# Nanobody mutations at a helical face of cytosine deaminase

The target was cytosine deaminase, the enzyme that converts cytosine to uracil. The site ran along a helix near its N-terminus and took in neighbouring strands and part of a later helix.

Target sequence: MAILSDMDAFGVRVAYQQAKKSYDEGGIPIGSCIVHTTSRGVEVLGQGHNSRVQKSSATLHGEISALEDAGRLKAEVYRGATIYTTLSPCIMCTGAILLYKIPRVVIAENRNFVGGEELLRKNGVEVVVLDDDQCKELMGRFIKERPNIWYEDIGENVPNA

Starting nanobody (VHH): QLQLQESGPGLVKPSETLSLTCTVSGGSISTDDIIWGWIRQPPGKGLEWIGHIFNGEDIDYEPSLENRVTISVDTSKNQFSLKLSSVTAADTAVYYCARLDTRTFRLHRGQGTLVTVSS

The predicted pose of the binder on its target:
Amino acid sequence: MAILSDMDAFGVRVAYQQAKKSYDEGGIPIGSCIVHTTSRGVEVLGQGHNSRVQKSSATLHGEISALEDAGRLKAEVYRGATIYTTLSPCIMCTGAILLYKIPRVVIAENRNFVGGEELLRKNGVEVVVLDDDQCKELMGRFIKERPNIWYEDIGENVPNA
Amino acid sequence: QLQLQESGPGLVKPSETLSLTCTVSGGSISTDDIIWGWIRQPPGKGLEWIGHIFNGEDIDYEPSLENRVTISVDTSKNQFSLKLSSVTAADTAVYYCARLDTRTFRLHRGQGTLVTVSS
């Protein structure tokens, strides 16, 4: 088991609950939350899950859904934020993180998919990967049960068995 | 004033069942959008998530422990509990119960209770 700070452990659990909610609705179980830390405390700016199935959306990955939930914020707010996400962010979501200069990303797992982690690191984003077993199991189960939906979400076709 | 208090035996023999209860005061265990969790810290190691209850009914466990762990809720006593079966020395740790409000990210954690697994 990985050594976790209190903040990162609980942020990943909030993201996991969004992933679980998506799974229970028949959707892709990828969840995210965006947290802002100041000297006065911690607050959730937004949270959400992949809504490709639920909203028939090409763009509402977990990270984008969390940004939409956070709404319209001033640039300096994003610069104090950490995004927690259950799966390595794809290139689209990596772009959103870089656009707003979110300085820190905590990824629960990257065994089921590896996205833009290298690009994030090259651009000065602190990237933490936790190798979280709950998130790995949930996403792995979904891929096995619904491979067509998963490959569609990353712009691919299901490989021949 | 919301408080969480762990209770249960501090010494458990190998192969037996570790049993702890978290008593919640100053708030309801039935509150929406709350994660109620059990975590532990083995000697010299970091925190380990054992499992949690979301919204008083949706229970998830750490996969490596799921065959040995049961988490339950007693709403009439405003309590939730942990049972971990077939313990070994590796289960020696300080056990904490915790409450996380998923909307505000407010965390409440009990003081912790040391459970030692020893003959």

All structures and binding outcomes described here were computed, not measured. Residues are numbered sequentially along each chain, not by an antibody scheme. Each design carried one mutation of the parent, the best design so far, and replaced that parent only by scoring above it.

## Glycine in place of Leu100

Glycine in place of Leu100, in CDR3, scored far above the starting design and gave the new parent. The leucine had rested against target Phe10 and Val14, whereas glycine only grazed Phe10. Binder Ala98 also left Phe10, and binder Asp58 lost both its salt bridge to target Lys20 and its proximity to the like-charged Asp24. Binder Phe105, however, gained target Tyr84. Removing the side chain may have relieved crowding and let the loop settle better.

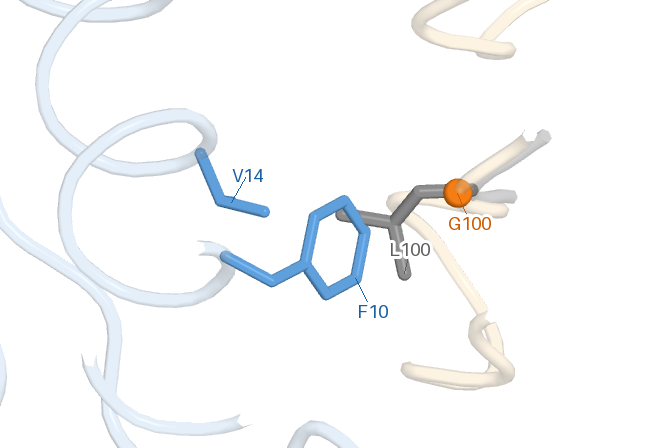
Glycine in place of Leu100, with the old side chain in gray, the new residue in orange and target Phe10 and Val14 in blue. Here and below, any dashes link polar atoms that lie close in one sampled model; the discussion ignores those that don't recur across predictions.

## Leucine in place of Ile35

With leucine in place of Ile35, in CDR1, the design scored about level with the parent, so isoleucine stayed. Both isomers lay against target Phe10, Arg13 and Gln17, suggesting that the position of the branch mattered little.

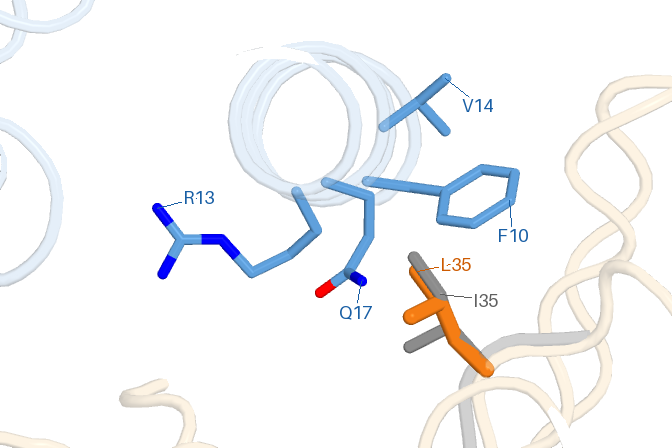
Leucine in place of Ile35, beside target Phe10, Arg13, Val14 and Gln17.

## Leucine in place of His52

Leucine in place of His52, in CDR2, scored far below the parent. The histidine had packed against target Tyr16 and hydrogen-bonded to Gln17, while the mutant could not be placed reliably on the target. Leucine has neither a flat ring nor polar side-chain atoms, and either loss could have mattered.

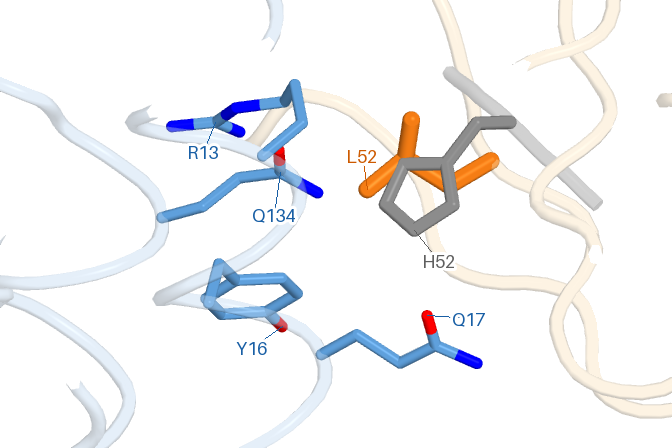
Leucine in place of His52, with target Arg13, Tyr16, Gln17 and Gln134.

## Leucine in place of Thr102

The design with leucine in place of Thr102 fell far below the parent. This CDR3 threonine had touched target Val14 and made a backbone hydrogen bond to Gln47. Leucine reached Phe10 and Gln17 as well as Val14, but the hydrogen bond disappeared, perhaps because the larger side chain displaced the loop.

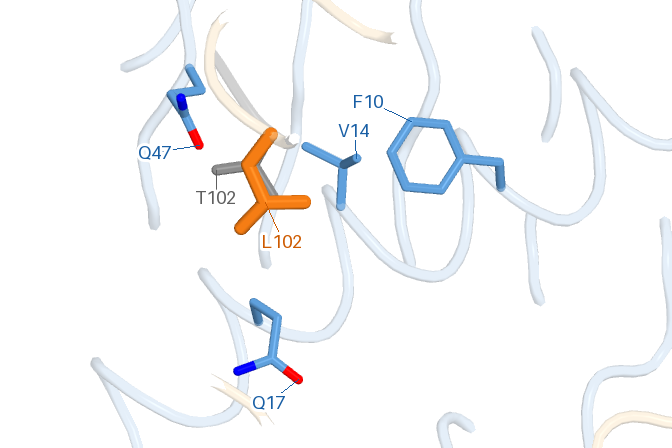
Leucine in place of Thr102, among target Phe10, Val14, Gln17 and Gln47.

## Aspartate in place of Gly100

Aspartate in place of Gly100 scored far below the parent. Glycine had just brushed target Phe10, and with aspartate no dependable binding arrangement emerged. A carboxylate beside this hydrophobic patch would probably have had to shed water with little compensation.

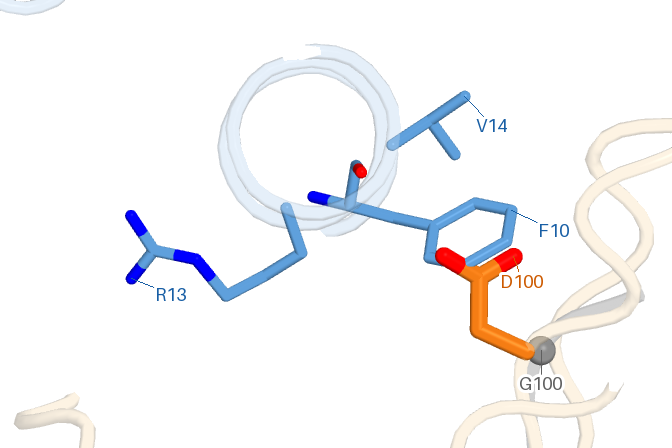
Aspartate in place of Gly100, laid onto the parent's pose near target Phe10, Arg13 and Val14.

## Isoleucine in place of His52

Isoleucine in place of His52 put the design below the parent. It preserved the packing against target Tyr16 but not the hydrogen bond to Gln17. Binder Asp60 also lost its hydrogen bond to Tyr16, while binder Leu47 picked up target Asp6. Together with the leucine result, this suggested that hydrophobic contact alone could not replace the histidine.

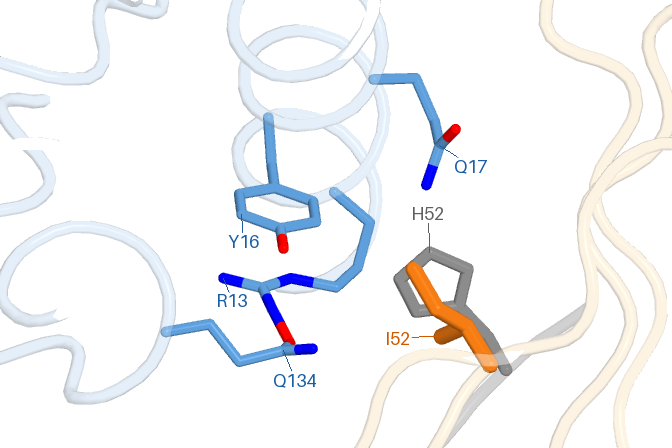
Isoleucine in place of His52, beside target Arg13, Tyr16, Gln17 and Gln134.

## Arginine in place of Thr102

With arginine in place of Thr102, the design scored far below the parent. Threonine had held the loop against target Val14 and Gln47, but the mutant's placement was too uncertain to read contacts from. As with leucine, the side chain may simply have been too large.

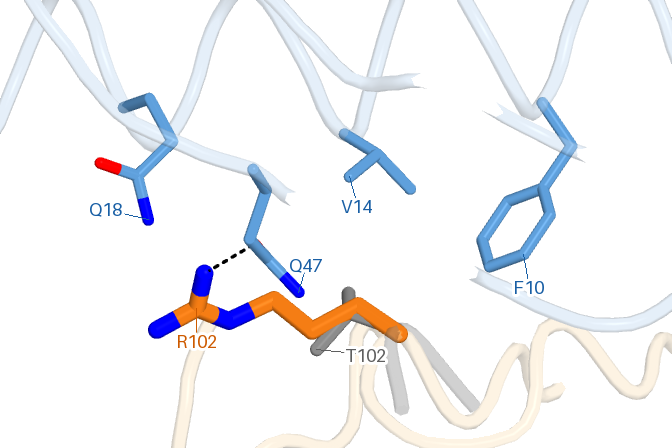
Arginine in place of Thr102, with target Phe10, Val14, Gln18 and Gln47.

## Tyrosine in place of Ile35

Tyrosine in place of Ile35 came out far below the parent. Isoleucine had fitted against Phe10, Arg13 and Gln17 on the target helix, whereas tyrosine yielded no convincing complex. A space that accepted either aliphatic isomer was probably too tight for a phenol ring.

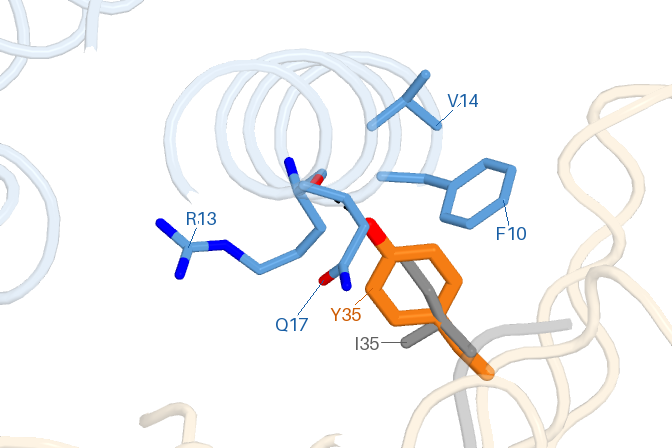
Tyrosine in place of Ile35, near target Phe10, Arg13, Val14 and Gln17.

## Valine in place of Gly100

Valine in place of Gly100 scored below the parent. It made fuller contact with target Phe10 than glycine had, binder Ala98 returned to that ring, and binder Ile35 gained target Val14. The added contacts did not explain the decline, though valine, like the original leucine, may have crowded the loop or restricted its backbone.

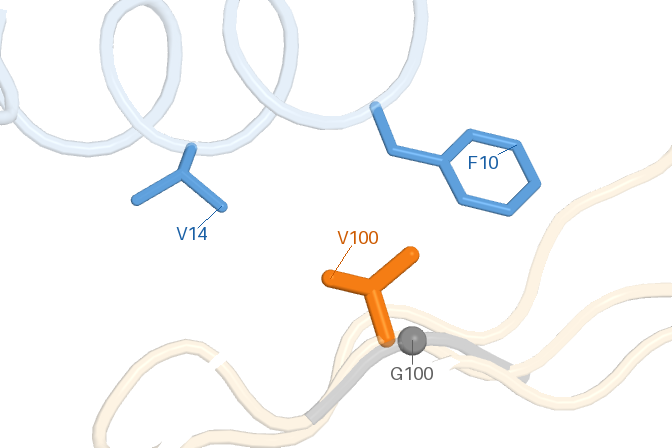
Valine in place of Gly100, beside target Phe10 and Val14.

## Glutamine in place of Arg103

The design with glutamine in place of Arg103, in CDR3, scored above the parent and replaced it. Arginine had only skimmed target Val44, and glutamine lightly touched both Val44 and Gln47. Further along the loop, binder Leu107 gained target Met7. The benefit may have come indirectly, from removing a long, charged side chain at the rim.

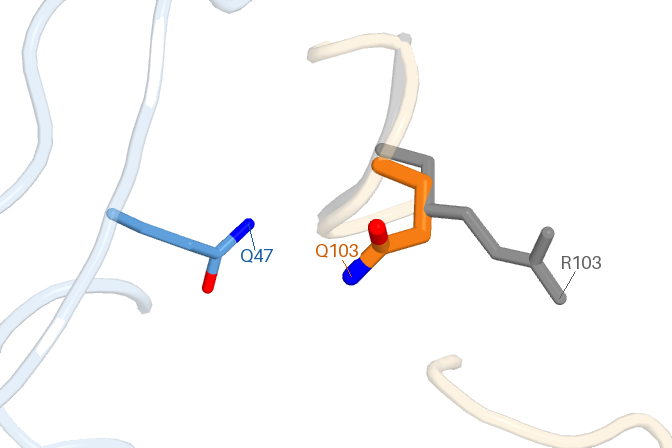
Glutamine in place of Arg103, with target Gln47.

## Tryptophan in place of Asp60

Tryptophan in place of Asp60, in CDR2, scored far below the parent. The aspartate had packed against target Tyr16, hydrogen-bonded to it and formed a salt bridge with Lys20. The mutant had no trustworthy docked position, plausibly because the indole was too bulky to fit there.

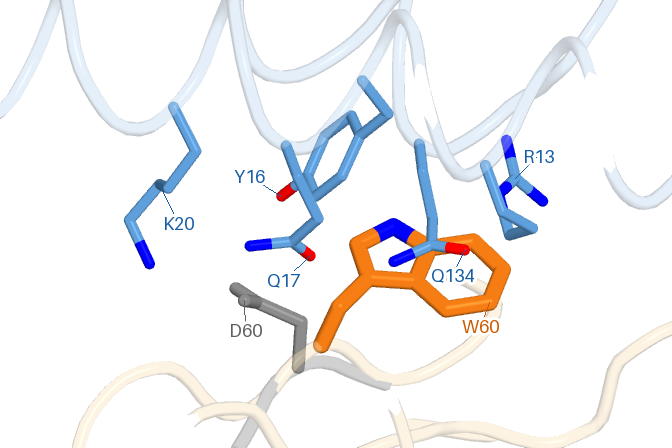
Tryptophan in place of Asp60, laid onto the parent's pose near target Arg13, Tyr16, Gln17, Lys20 and Gln134.

## Serine in place of Leu107

Serine in place of Leu107 left the design far below the parent. This CDR3 leucine had covered target Asp6, Met7 and Phe10, while serine made no lasting contact. A short polar side chain apparently could not supply the nonpolar surface that this end of the helix needed.

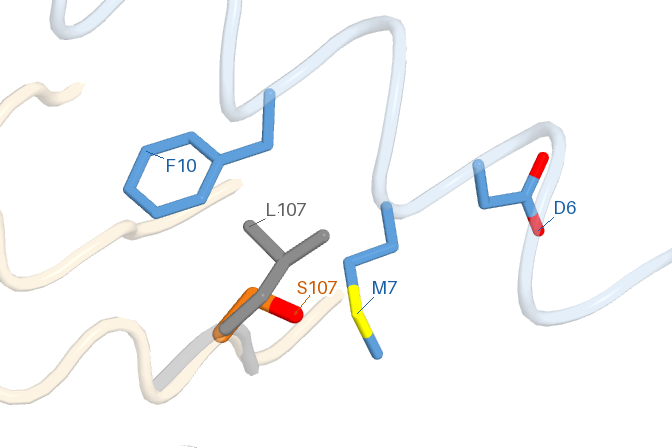
Serine in place of Leu107, with target Asp6, Met7 and Phe10.

## Serine in place of Gln103

With serine in place of Gln103, the design scored about the same as the parent, and glutamine was retained. Both residues made only glancing contact with target Val44 and Gln47, so the earlier gain here probably owed little to anything specific to glutamine.

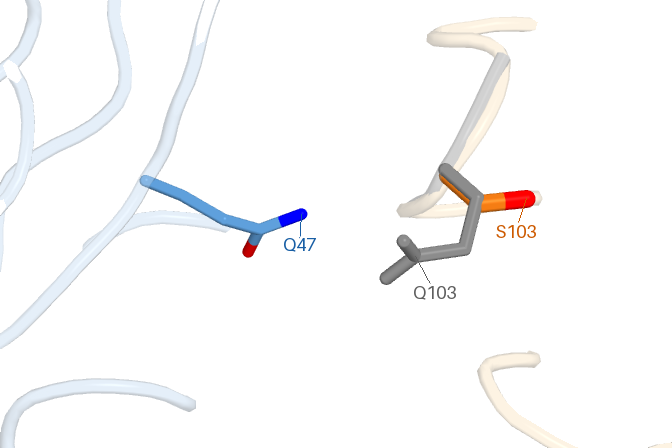
Serine in place of Gln103, beside target Gln47.

## Histidine in place of Phe54

Histidine in place of Phe54, in CDR2, scored far below the parent. Phenylalanine had leaned on target Gln17, and histidine kept that contact while adding a hydrogen bond to the same residue. The contacts did not account for the loss, although partly burying a more polar ring might have cost more than the bond returned.

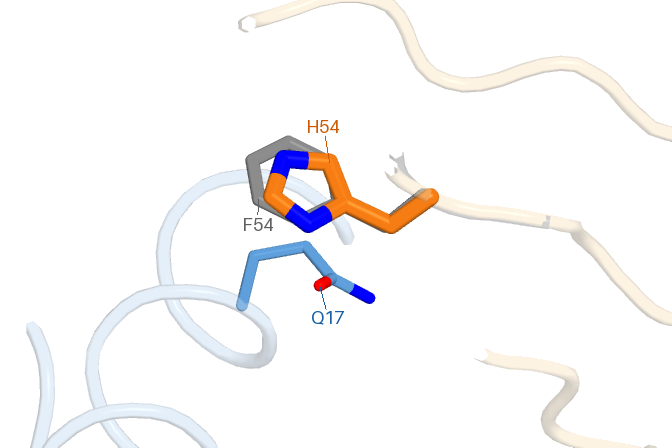
Histidine in place of Phe54, next to target Gln17.

## Arginine in place of Asp60

The design with arginine in place of Asp60 landed far below the parent. Arginine lay against target Tyr16 and Lys20, but the hydrogen bond to Tyr16 was gone, and the salt bridge had given way to neighbouring positive charges. Repulsion and bulk probably both contributed.

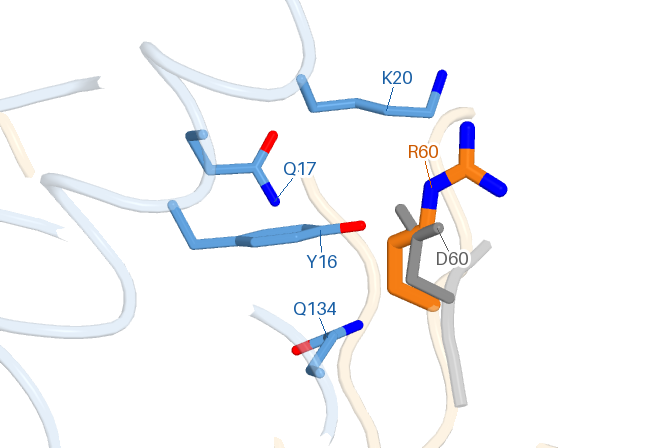
Arginine in place of Asp60, among target Tyr16, Gln17, Lys20 and Gln134.

## Aspartate in place of Arg106

Aspartate in place of Arg106, in CDR3, scored below the parent. Arginine had scarcely reached target Phe10, and aspartate had no persistent partner. Binder Pro63 lost target Glu137 and binder Leu107 lost target Asp6, while binder Ile35 and Phe105 gained target Phe10 and Cys33, respectively. These scattered changes suggested a small shift of the nanobody but gave no clear cause.

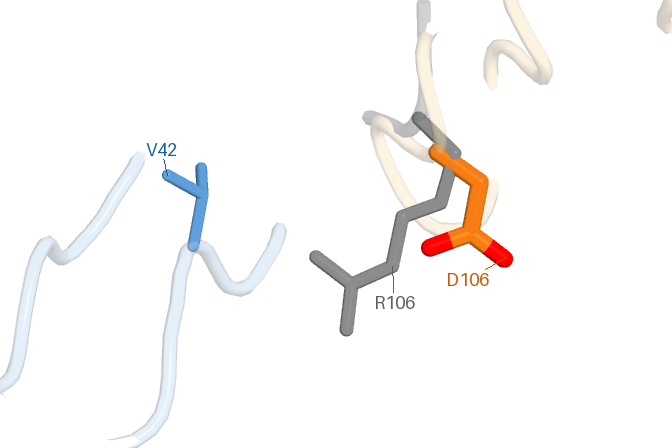
Aspartate in place of Arg106, with target Val42.

## Serine in place of Asp60

Serine in place of Asp60 scored above the parent and was carried forward. Serine still sat against target Tyr16, but without the aspartate's hydrogen bond to it or the salt bridge to Lys20. The contacts alone did not explain the gain. A small neutral residue may have been cheaper to desolvate, and surface salt bridges often contribute little net energy.

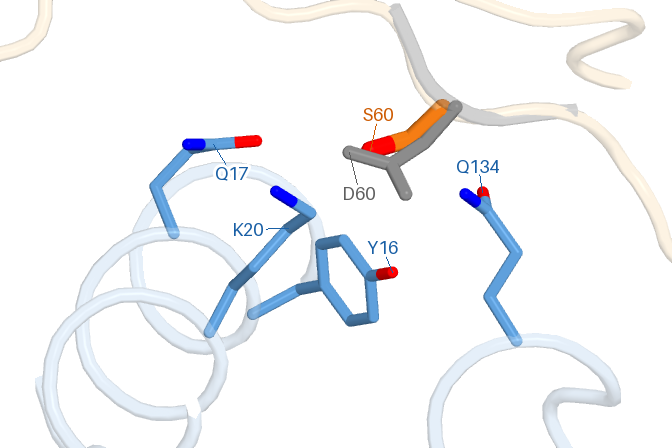
Serine in place of Asp60, near target Tyr16, Gln17, Lys20 and Gln134.

## Glycine in place of Ser60

With glycine in place of Ser60, the design scored below the parent. The packing against target Tyr16 vanished, leaving only a faint touch on Gln134. Some side chain seemed useful here, either to meet the tyrosine or to steady the binder's backbone.

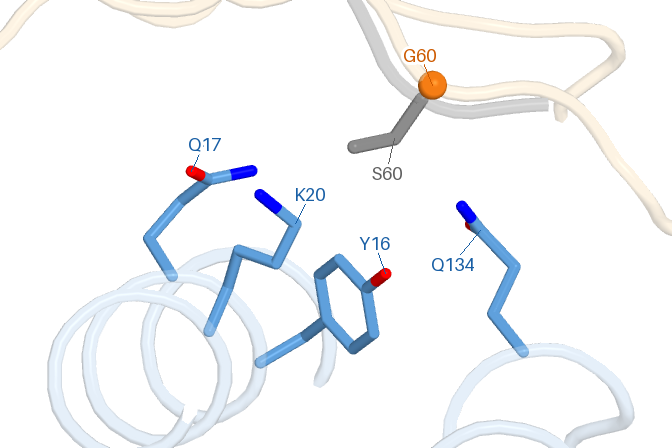
Glycine in place of Ser60, with target Tyr16, Gln17, Lys20 and Gln134.

## The design with Ser60, Gly100 and Gln103

The best design combined glycine in place of Leu100, glutamine in place of Arg103 and serine in place of Asp60. It scored far above the start, and its interface was predicted with confidence.

Final sequence: QLQLQESGPGLVKPSETLSLTCTVSGGSISTDDIIWGWIRQPPGKGLEWIGHIFNGEDISYEPSLENRVTISVDTSKNQFSLKLSSVTAADTAVYYCARGDTQTFRLHRGQGTLVTVSS

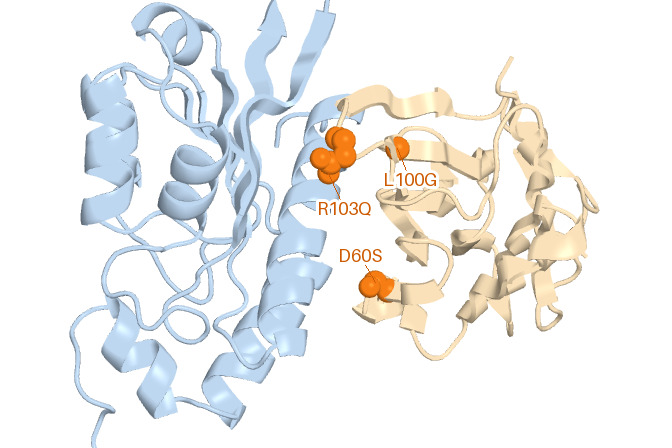
The whole final complex, with the target in pale blue, the binder in pale orange and the side chains that differ from the start as orange spheres.

## What the predictions favored

CDR3 carried the hydrophobic centre of the modelled interface. Its Phe105 nestled among target Met7, Phe10, Gly11 and Val14 on the helix and Val35, Val42, Val44 and Tyr84 on the strands. Outside that loop, binder Trp49 met target Arg13, and binder Pro63 met target Asp133, Gln134 and Glu137. Salt bridges joined binder Arg109 to target Asp6 and, once again, binder Asp58 to target Lys20. None of these binder positions was mutated, so their importance was inferred from contacts alone.

Within CDR3, the predictions favored glycine at 100, a compact threonine at 102 with its backbone bond to target Gln47, a neutral polar residue at 103, arginine over aspartate at 106, and a hydrophobic leucine at 107. Further along the target helix, they favored isoleucine or leucine at binder position 35, a hydrogen-bonding histidine at 52, phenylalanine's nonpolar ring at 54, and a small, neutral serine at 60.

The changes to avoid were added bulk at 35, 60, 100 and 102, negative charge beside target Phe10, positive charge facing target Lys20, aliphatic residues at 52, polar replacements at 54 and 107, and complete removal of the side chain at 60. On this surface, extra contacts alone did not ensure better predicted binding.